The site on this Bacillota ferredoxin combines an exposed β-strand edge with helices that carry both hydrophobic and charged side chains. A binder must therefore cover nonpolar surface while satisfying the polar groups around it. All structures and binding outcomes here are computational predictions, not experimental measurements.

Target sequence: MKSLDDLAKIREKAQAMLRLRNAAEDSTRIVVCMGTCGLAAGARETLQAIMEELSKRNRTDVIVTQTDCIGLCVYEPVVDVIVSGQSRVRYGRINAERARQIIDSHIMNGRVIQEWVVPDRNA

Starting 80-residue minibinder: SFPLIIEFKGKEYLIVVEQEKDGAALVVADAETYEPSDEAEELYNEIKDFLKERGHDIDNMSAKELMGPMVDFMVYLAQQ

A model of the two together, with the target as the first chain:
Amino acid sequence: MKSLDDLAKIREKAQAMLRLRNAAEDSTRIVVCMGTCGLAAGARETLQAIMEELSKRNRTDVIVTQTDCIGLCVYEPVVDVIVSGQSRVRYGRINAERARQIIDSHIMNGRVIQEWVVPDRNA
Amino acid sequence: SFPLIIEFKGKEYLIVVEQEKDGAALVVADAETYEPSDEAEELYNEIKDFLKERGHDIDNMSAKELMGPMVDFMVYLAQQ
Repeated sequence: MKSLDDLAKIREKAQAMLRLRNAAEDSTRIVVCMGTCGLAAGARETLQAIMEELSKRNRTDVIVTQTDCIGLCVYEPVVDVIVSGQSRVRYGRINAERARQIIDSHIMNGRVIQEWVVPDRNA
Repeated sequence: SFPLIIEFKGKEYLIVVEQEKDGAALVVADAETYEPSDEAEELYNEIKDFLKERGHDIDNMSAKELMGPMVDFMVYLAQQ
């Protein structure tokens, strides 16, 4: 039996679970840049591959988000991976196939794929 | 179940697509406070309307089945 009260209880439970997880400070985030250049370069397929791969691996602790273009159109689709407690790793020209490999290597095994990392200016 | 953060009207919202016995539930909250708000409810209604217009019935879809439509929604917002 579903009612408005039942839906509200489900929402409260989900919120409480998320607060407990965030209080542990262990959130890992993946950010896909979804500006005009990124979408033209295939960022939709990149985003979908990331979400599918995380689902297959039962990684509900990884939060996926999108952001505006960051001015790196040559490198789009750009994917940032921010493992909790570590600095951001920015990947460039990540199609759906490469996105799945980032999930396998970086998210599941902690191994950055250095050859796809966007160079910081003037190392 | 899977979480997303979606930027909507200049603020970030946490969306959780929760697997249910009968289908899926969509939970939207302010990403800073993790509480409902009028703005979070506005986003929730935008998502529901978007899904309904495209023939998706969350009461009869699994959370996994909603993944693609939620990607479509994120792309839709990016194009606005």

The binder's first strand pairs with the target strand at Val64, and its second helix lies across target Leu47, Gln48 and Met51. Substitutions always refer to the binder. Each mutant is compared with the parent sequence, the best design up to that point.

## Mutant 1

L4I+V71K is strongly disfavored by the calculation. In the parent, binder Leu4 touches target Met51, and Val71 sits against target Leu47, Gln48 and Met51. The mutant has no reliably modelled binding mode, so its contacts cannot be compared. Placing a charge on this largely nonpolar patch is a plausible cause, although Ile4 may contribute.

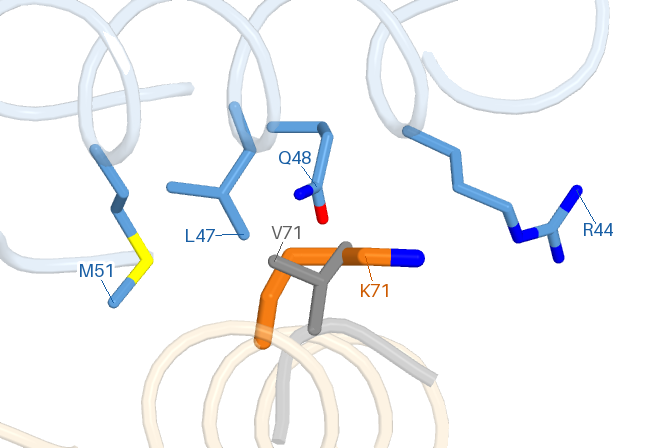
V71K near target Leu47, Gln48 and Met51, with the old side chain gray, the new one orange and target residues blue. In every panel, a dashed line is a polar contact in that particular model; the text goes by what most predictions agree on, which may be fewer bonds.

## Mutant 2

L26T+M67Y is a poorer predicted binder. Position 26 has no stable contact with either side chain. Tyr67 retains methionine's contacts with target Met51 and Glu52 and adds a hydrogen bond to Ser55. These contacts do not explain the decline; the ring may fit awkwardly, or Thr26 may weaken the binder's fold.

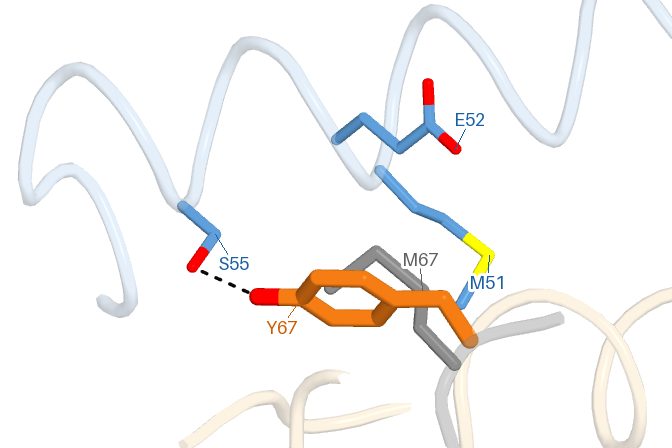
M67Y beside target Met51, Glu52 and Ser55.

## Mutant 3

Y44K+Q79Y leaves predicted binding essentially unchanged. Binder position 44 loses a marginal contact with target Arg11, and Tyr79 rests on target Leu39 as glutamine did. The binder shifts, its second strand moving toward target Leu20, without net benefit.

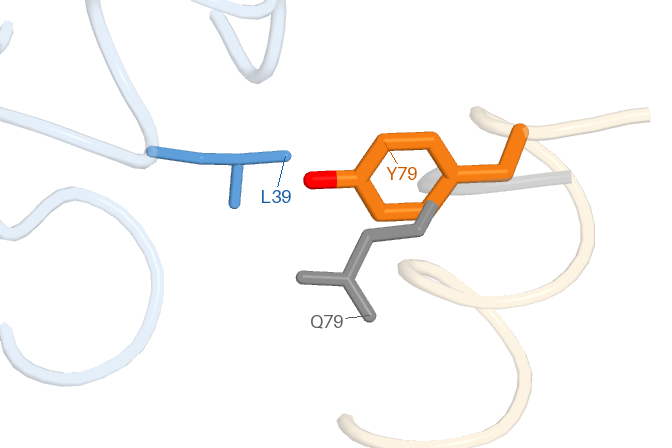
Q79Y beside target Leu39.

## Mutant 4

E12D+D72A is computed to be neutral. Binder position 12 loses its salt bridge to target Arg29, and position 72 loses its bridge to target Arg44. Neither seems essential in this parent, perhaps because water competes well for exposed charges.

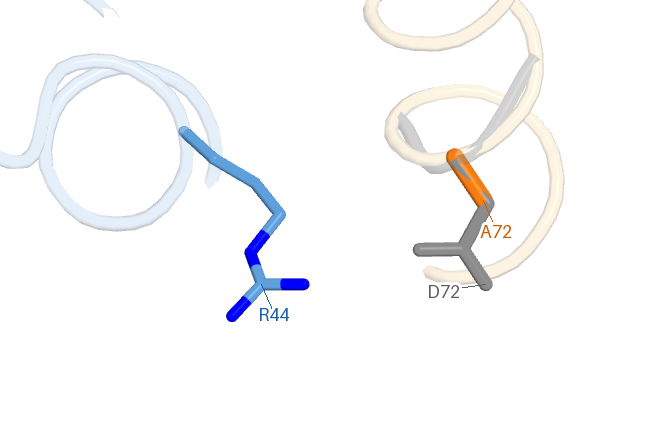
D72A near target Arg44.

## Mutant 5

The model finds E35Q+P36Y about as likely to bind as the parent. The original loop residues only graze target Gln15 and, for Glu35, Arg19. Their replacements make no lasting contact, so little appears to be at stake here.

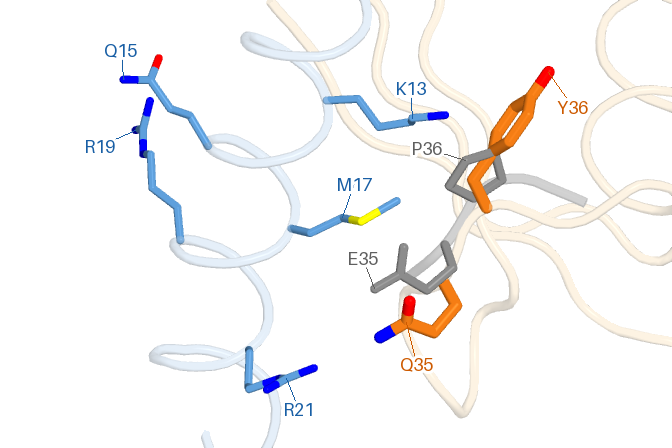
E35Q+P36Y near target Gln15, Arg19 and Arg21.

## Mutant 6

M67L+V71A is computed to be favorable and becomes the parent sequence. Binder Leu67 keeps target Met51 and Glu52 and also reaches Ser55. Ala71 keeps target Leu47 and Gln48 but releases Met51. The binder repositions, giving up some contacts around target Ala14, Leu18 and Asn22. A smaller residue at 71 may let the helix seat better, although the two substitutions are not tested separately.

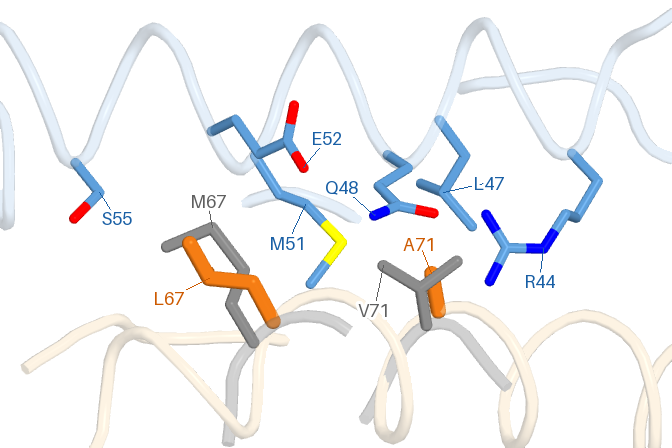
M67L+V71A against target Leu47, Gln48, Met51, Glu52 and Ser55.

## Mutant 7

L4K+A31D+M70F+A71V is much less likely to bind, by the model. Binder Lys4, Phe70 and Val71 all press on target Met51, while Asp31 makes no steady contact. The complex rearranges, and binder Pro3, Ile5 and Met74 lose side-chain contacts with target Ile63 or Thr65. Crowding around Met51, or the charge brought next to it, may disturb the fit along the strand.

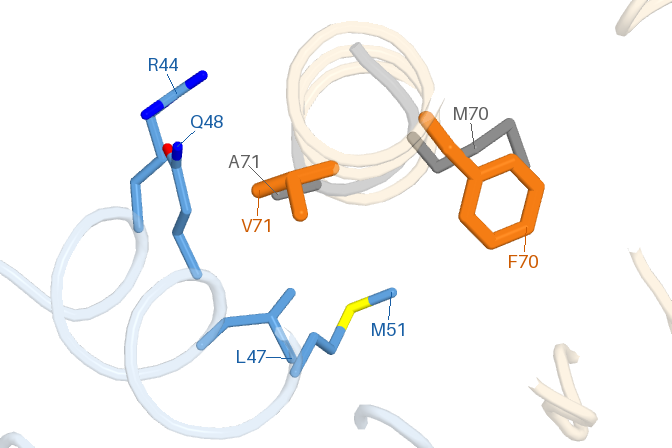
M70F+A71V facing target Leu47, Gln48 and Met51.

## Mutant 8

The calculation disfavors I5V+Y34I+K64S+L67N. Binder Val5 preserves the strand contacts, and Ser64 remains peripheral. As the binder shifts, position 34 trades target Leu18 for Met17 and Leu20. Asn67 hydrogen-bonds to target Ser55 and still touches Met51, but no longer Glu52. Poorer nonpolar coverage at 67 is one possible cause.

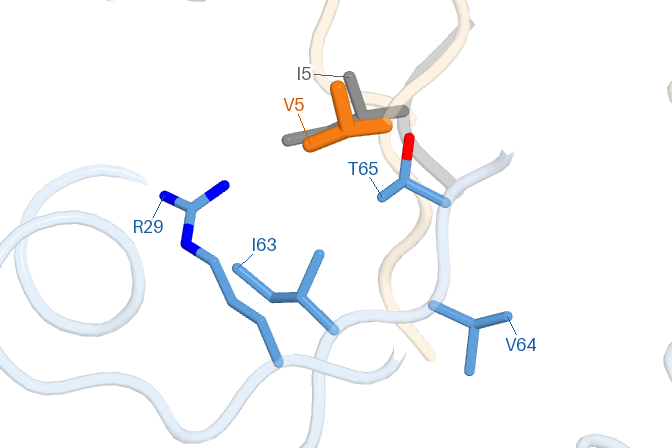
I5V beside target Ile63, Val64 and Thr65.

## Mutant 9

D72E+A78N is computed to be highly unfavorable. Glu72 keeps the charge but loses the salt bridge to target Arg44. Binder Ala78 lightly touches target Met34 and Gln66, whereas Asn78 hydrogen-bonds to the Met34 backbone. Since mutant 4 tolerates losing the bridge, the larger, polar residue at 78 is the likelier problem.

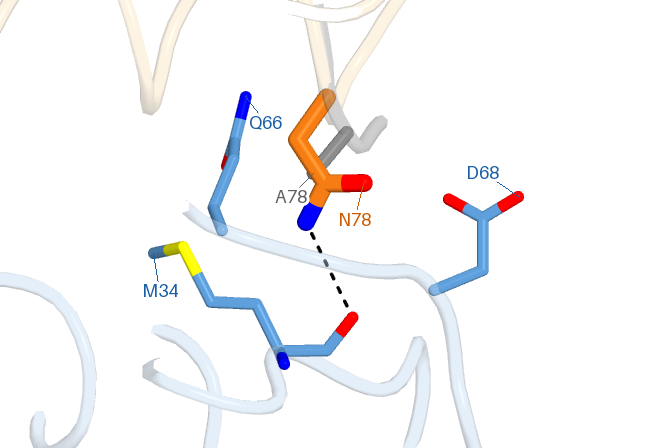
A78N near target Met34, Gln66 and Asp68.

## Mutant 10

I5M+L67M+A71G+M74L gives a far poorer predicted binder. Binder Met5 reaches target Arg29 but loses Ile63 and the hydrogen bond to Thr65. Met67 loses target Glu52, Gly71 only brushes Leu47, and Leu74 loses Thr65 and the hydrogen bond to Gln66. Both strand and helix thus lose contacts, and glycine may also destabilize the helix.

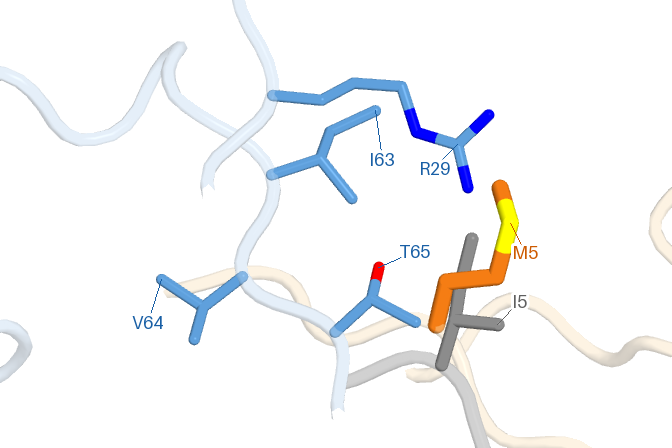
I5M beside target Arg29, Ile63, Val64 and Thr65.

## Mutant 11

P3R+I5E is favored by the calculation and is carried forward. Binder Pro3 rests on target Thr60 and Ile63; Arg3 keeps Ile63 and hydrogen-bonds to the backbones of Thr60 and Val64. Glu5 exchanges isoleucine's nonpolar contacts for a salt bridge to target Arg29 while preserving the hydrogen bonds to Val64 and Thr65. Binder Leu14 now covers Ile63, and Ser1 meets Thr60. Charge complementarity beside a well-paired strand probably helps.

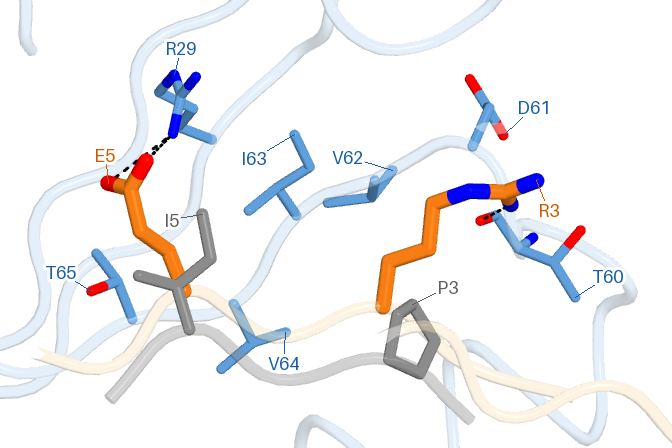
P3R+I5E along target Arg29, Thr60, Ile63, Val64 and Thr65.

## Mutant 12

F2M+G68E makes no appreciable difference to predicted binding. Binder Met2 touches target Met51 more lightly than phenylalanine does. Glu68 turns glycine's marginal contacts into a salt bridge with target Arg44 and packing against Gln48. The changes may offset each other, or both may matter little.

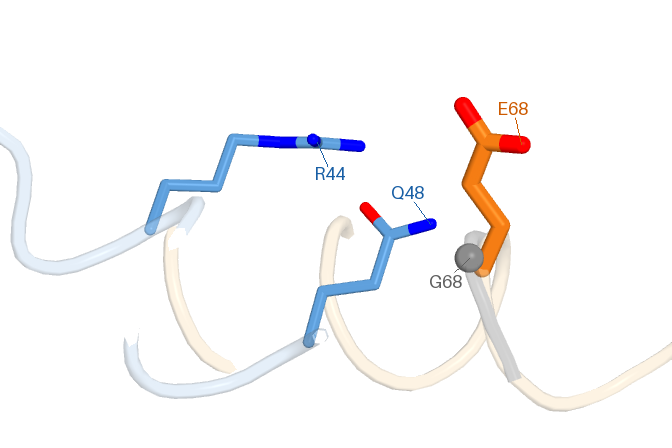
G68E facing target Arg44 and Gln48.

## Mutant 13

By the model, F2K+A78L is far less likely to bind. Binder position 2 leaves target Met51 for Ser55, while Leu78 presses more fully on target Met34 and Gln66. The binder moves, and its Val75 loses Met34. Together with mutant 9, this suggests limited room at 78, although uncovering Met51 may also be costly.

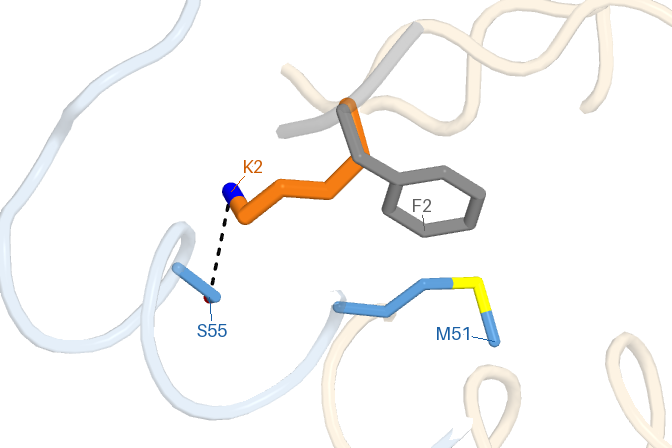
F2K near target Met51 and Ser55.

## Mutant 14

I6V+L26M+Y34E+L67I is a better predicted binder and replaces the parent sequence. Binder Tyr34 lies against target Arg21 and Ala24; Glu34 instead forms a salt bridge with Arg21 and contacts Leu18. Ile67 retains target Met51 and Glu52, Val6 just reaches Thr65, and Met26 has no steady contact. The new charge pair is the most visible explanation, but its effect is not isolated.

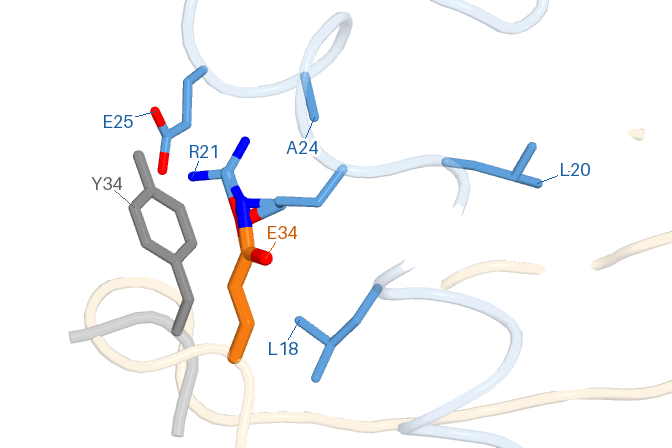
Y34E near target Leu18, Arg21 and Ala24.

## Mutant 15

R3W+D72A is computed to be unfavorable. Binder Trp3 keeps the backbone pairing with target Val64 and adds contacts with Ala23 and Ile63. Ala72 gives up the salt bridge to target Arg44. The binder also loses Gly68's hydrogen bond to Arg44 and its contacts from Ser1 to Thr60 and Val27 to Met17. D72A is tolerated in mutant 4, which points toward the bulky indole, though the parent has since changed.

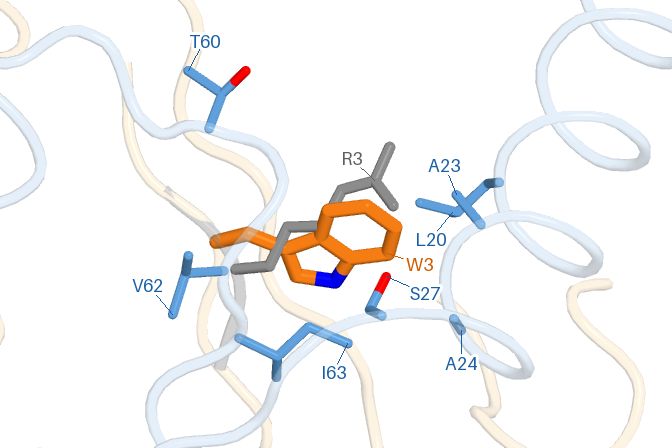
R3W among target Ala23, Thr60 and Ile63.

## Mutant 16

The calculation rates R3P+V27I+P36D+H56N level with the parent. Binder Pro3 rests on target Thr60 and Ile63 and maintains the pairing with Val64. Ile27 keeps target Met17 and trades Ala14 for Lys13 and Ala16. Asp36 loses proline's contact with target Arg11, and position 56 stays off the interface. Arg3 appears dispensable, hinting that Glu5 matters more in mutant 11.

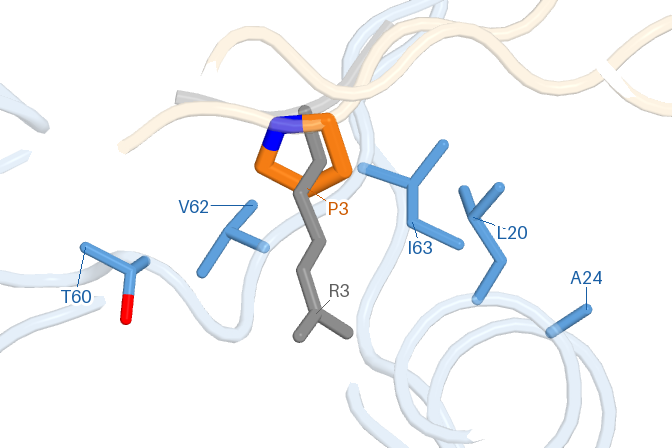
R3P beside target Thr60, Val62 and Ile63.

## Mutant 17

V27I+G68E is neither a better nor a poorer predicted binder. Binder position 27 loses target Ala14 and Met17. Glu68 replaces glycine's backbone hydrogen bond to target Arg44 with a salt bridge and contacts Gln48. As in mutant 12, this bridge comes with no net gain.

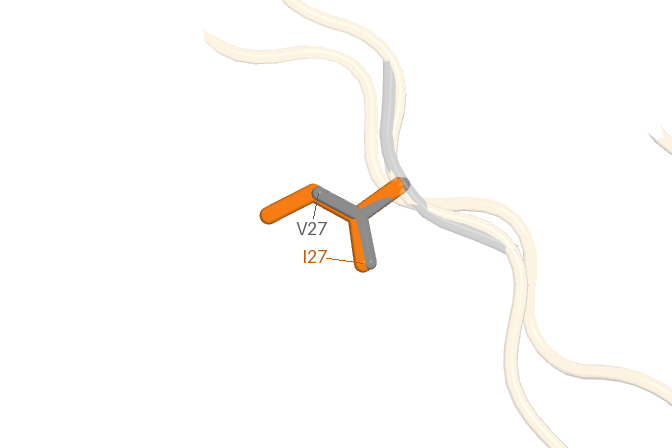
V27I, with the old binder overlaid on the new pose and no target residue near enough to show.

## The resulting design

Mutant 14 is the best design overall, combining P3R+I5E+I6V+L26M+Y34E+M67I+V71A relative to the start. It is a far better predicted binder than the starting sequence, and its interface is modelled with confidence.

Final sequence: SFRLEVEFKGKEYLIVVEQEKDGAAMVVADAETEEPSDEAEELYNEIKDFLKERGHDIDNMSAKELIGPMADFMVYLAQQ

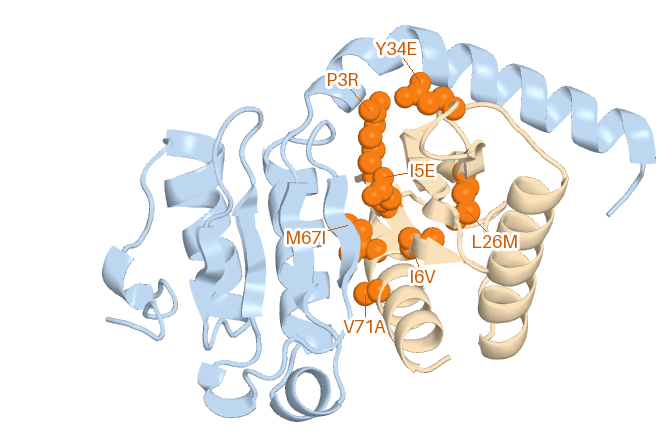
The final complex, with the target pale blue, the binder pale orange and side chains that differ from the start as orange spheres.

## What the target asks of a binder

The predictions favor a strand that pairs with target Val64 through binder positions 3 and 5, supported by a helix over target Leu47 and Met51. Nonpolar residues cover this center: binder Phe2, Leu4, leucine or isoleucine at 67, Met74 and Val75. Alanine appears to suit positions 71 and 78, where the helix approaches the target closely. At the margins, the favored designs place glutamate at 5 and 34, opposite target Arg29 and Arg21, while position 3 accepts arginine or proline. Additional charge pairing with target Arg44 shows no clear benefit.

The calculations argue against lysine at binder positions 2, 4 or 71, glycine at 71, larger residues at 78, tyrosine or asparagine at 67, and tryptophan at 3. Because every mutant combines substitutions, these position-specific preferences remain inferences.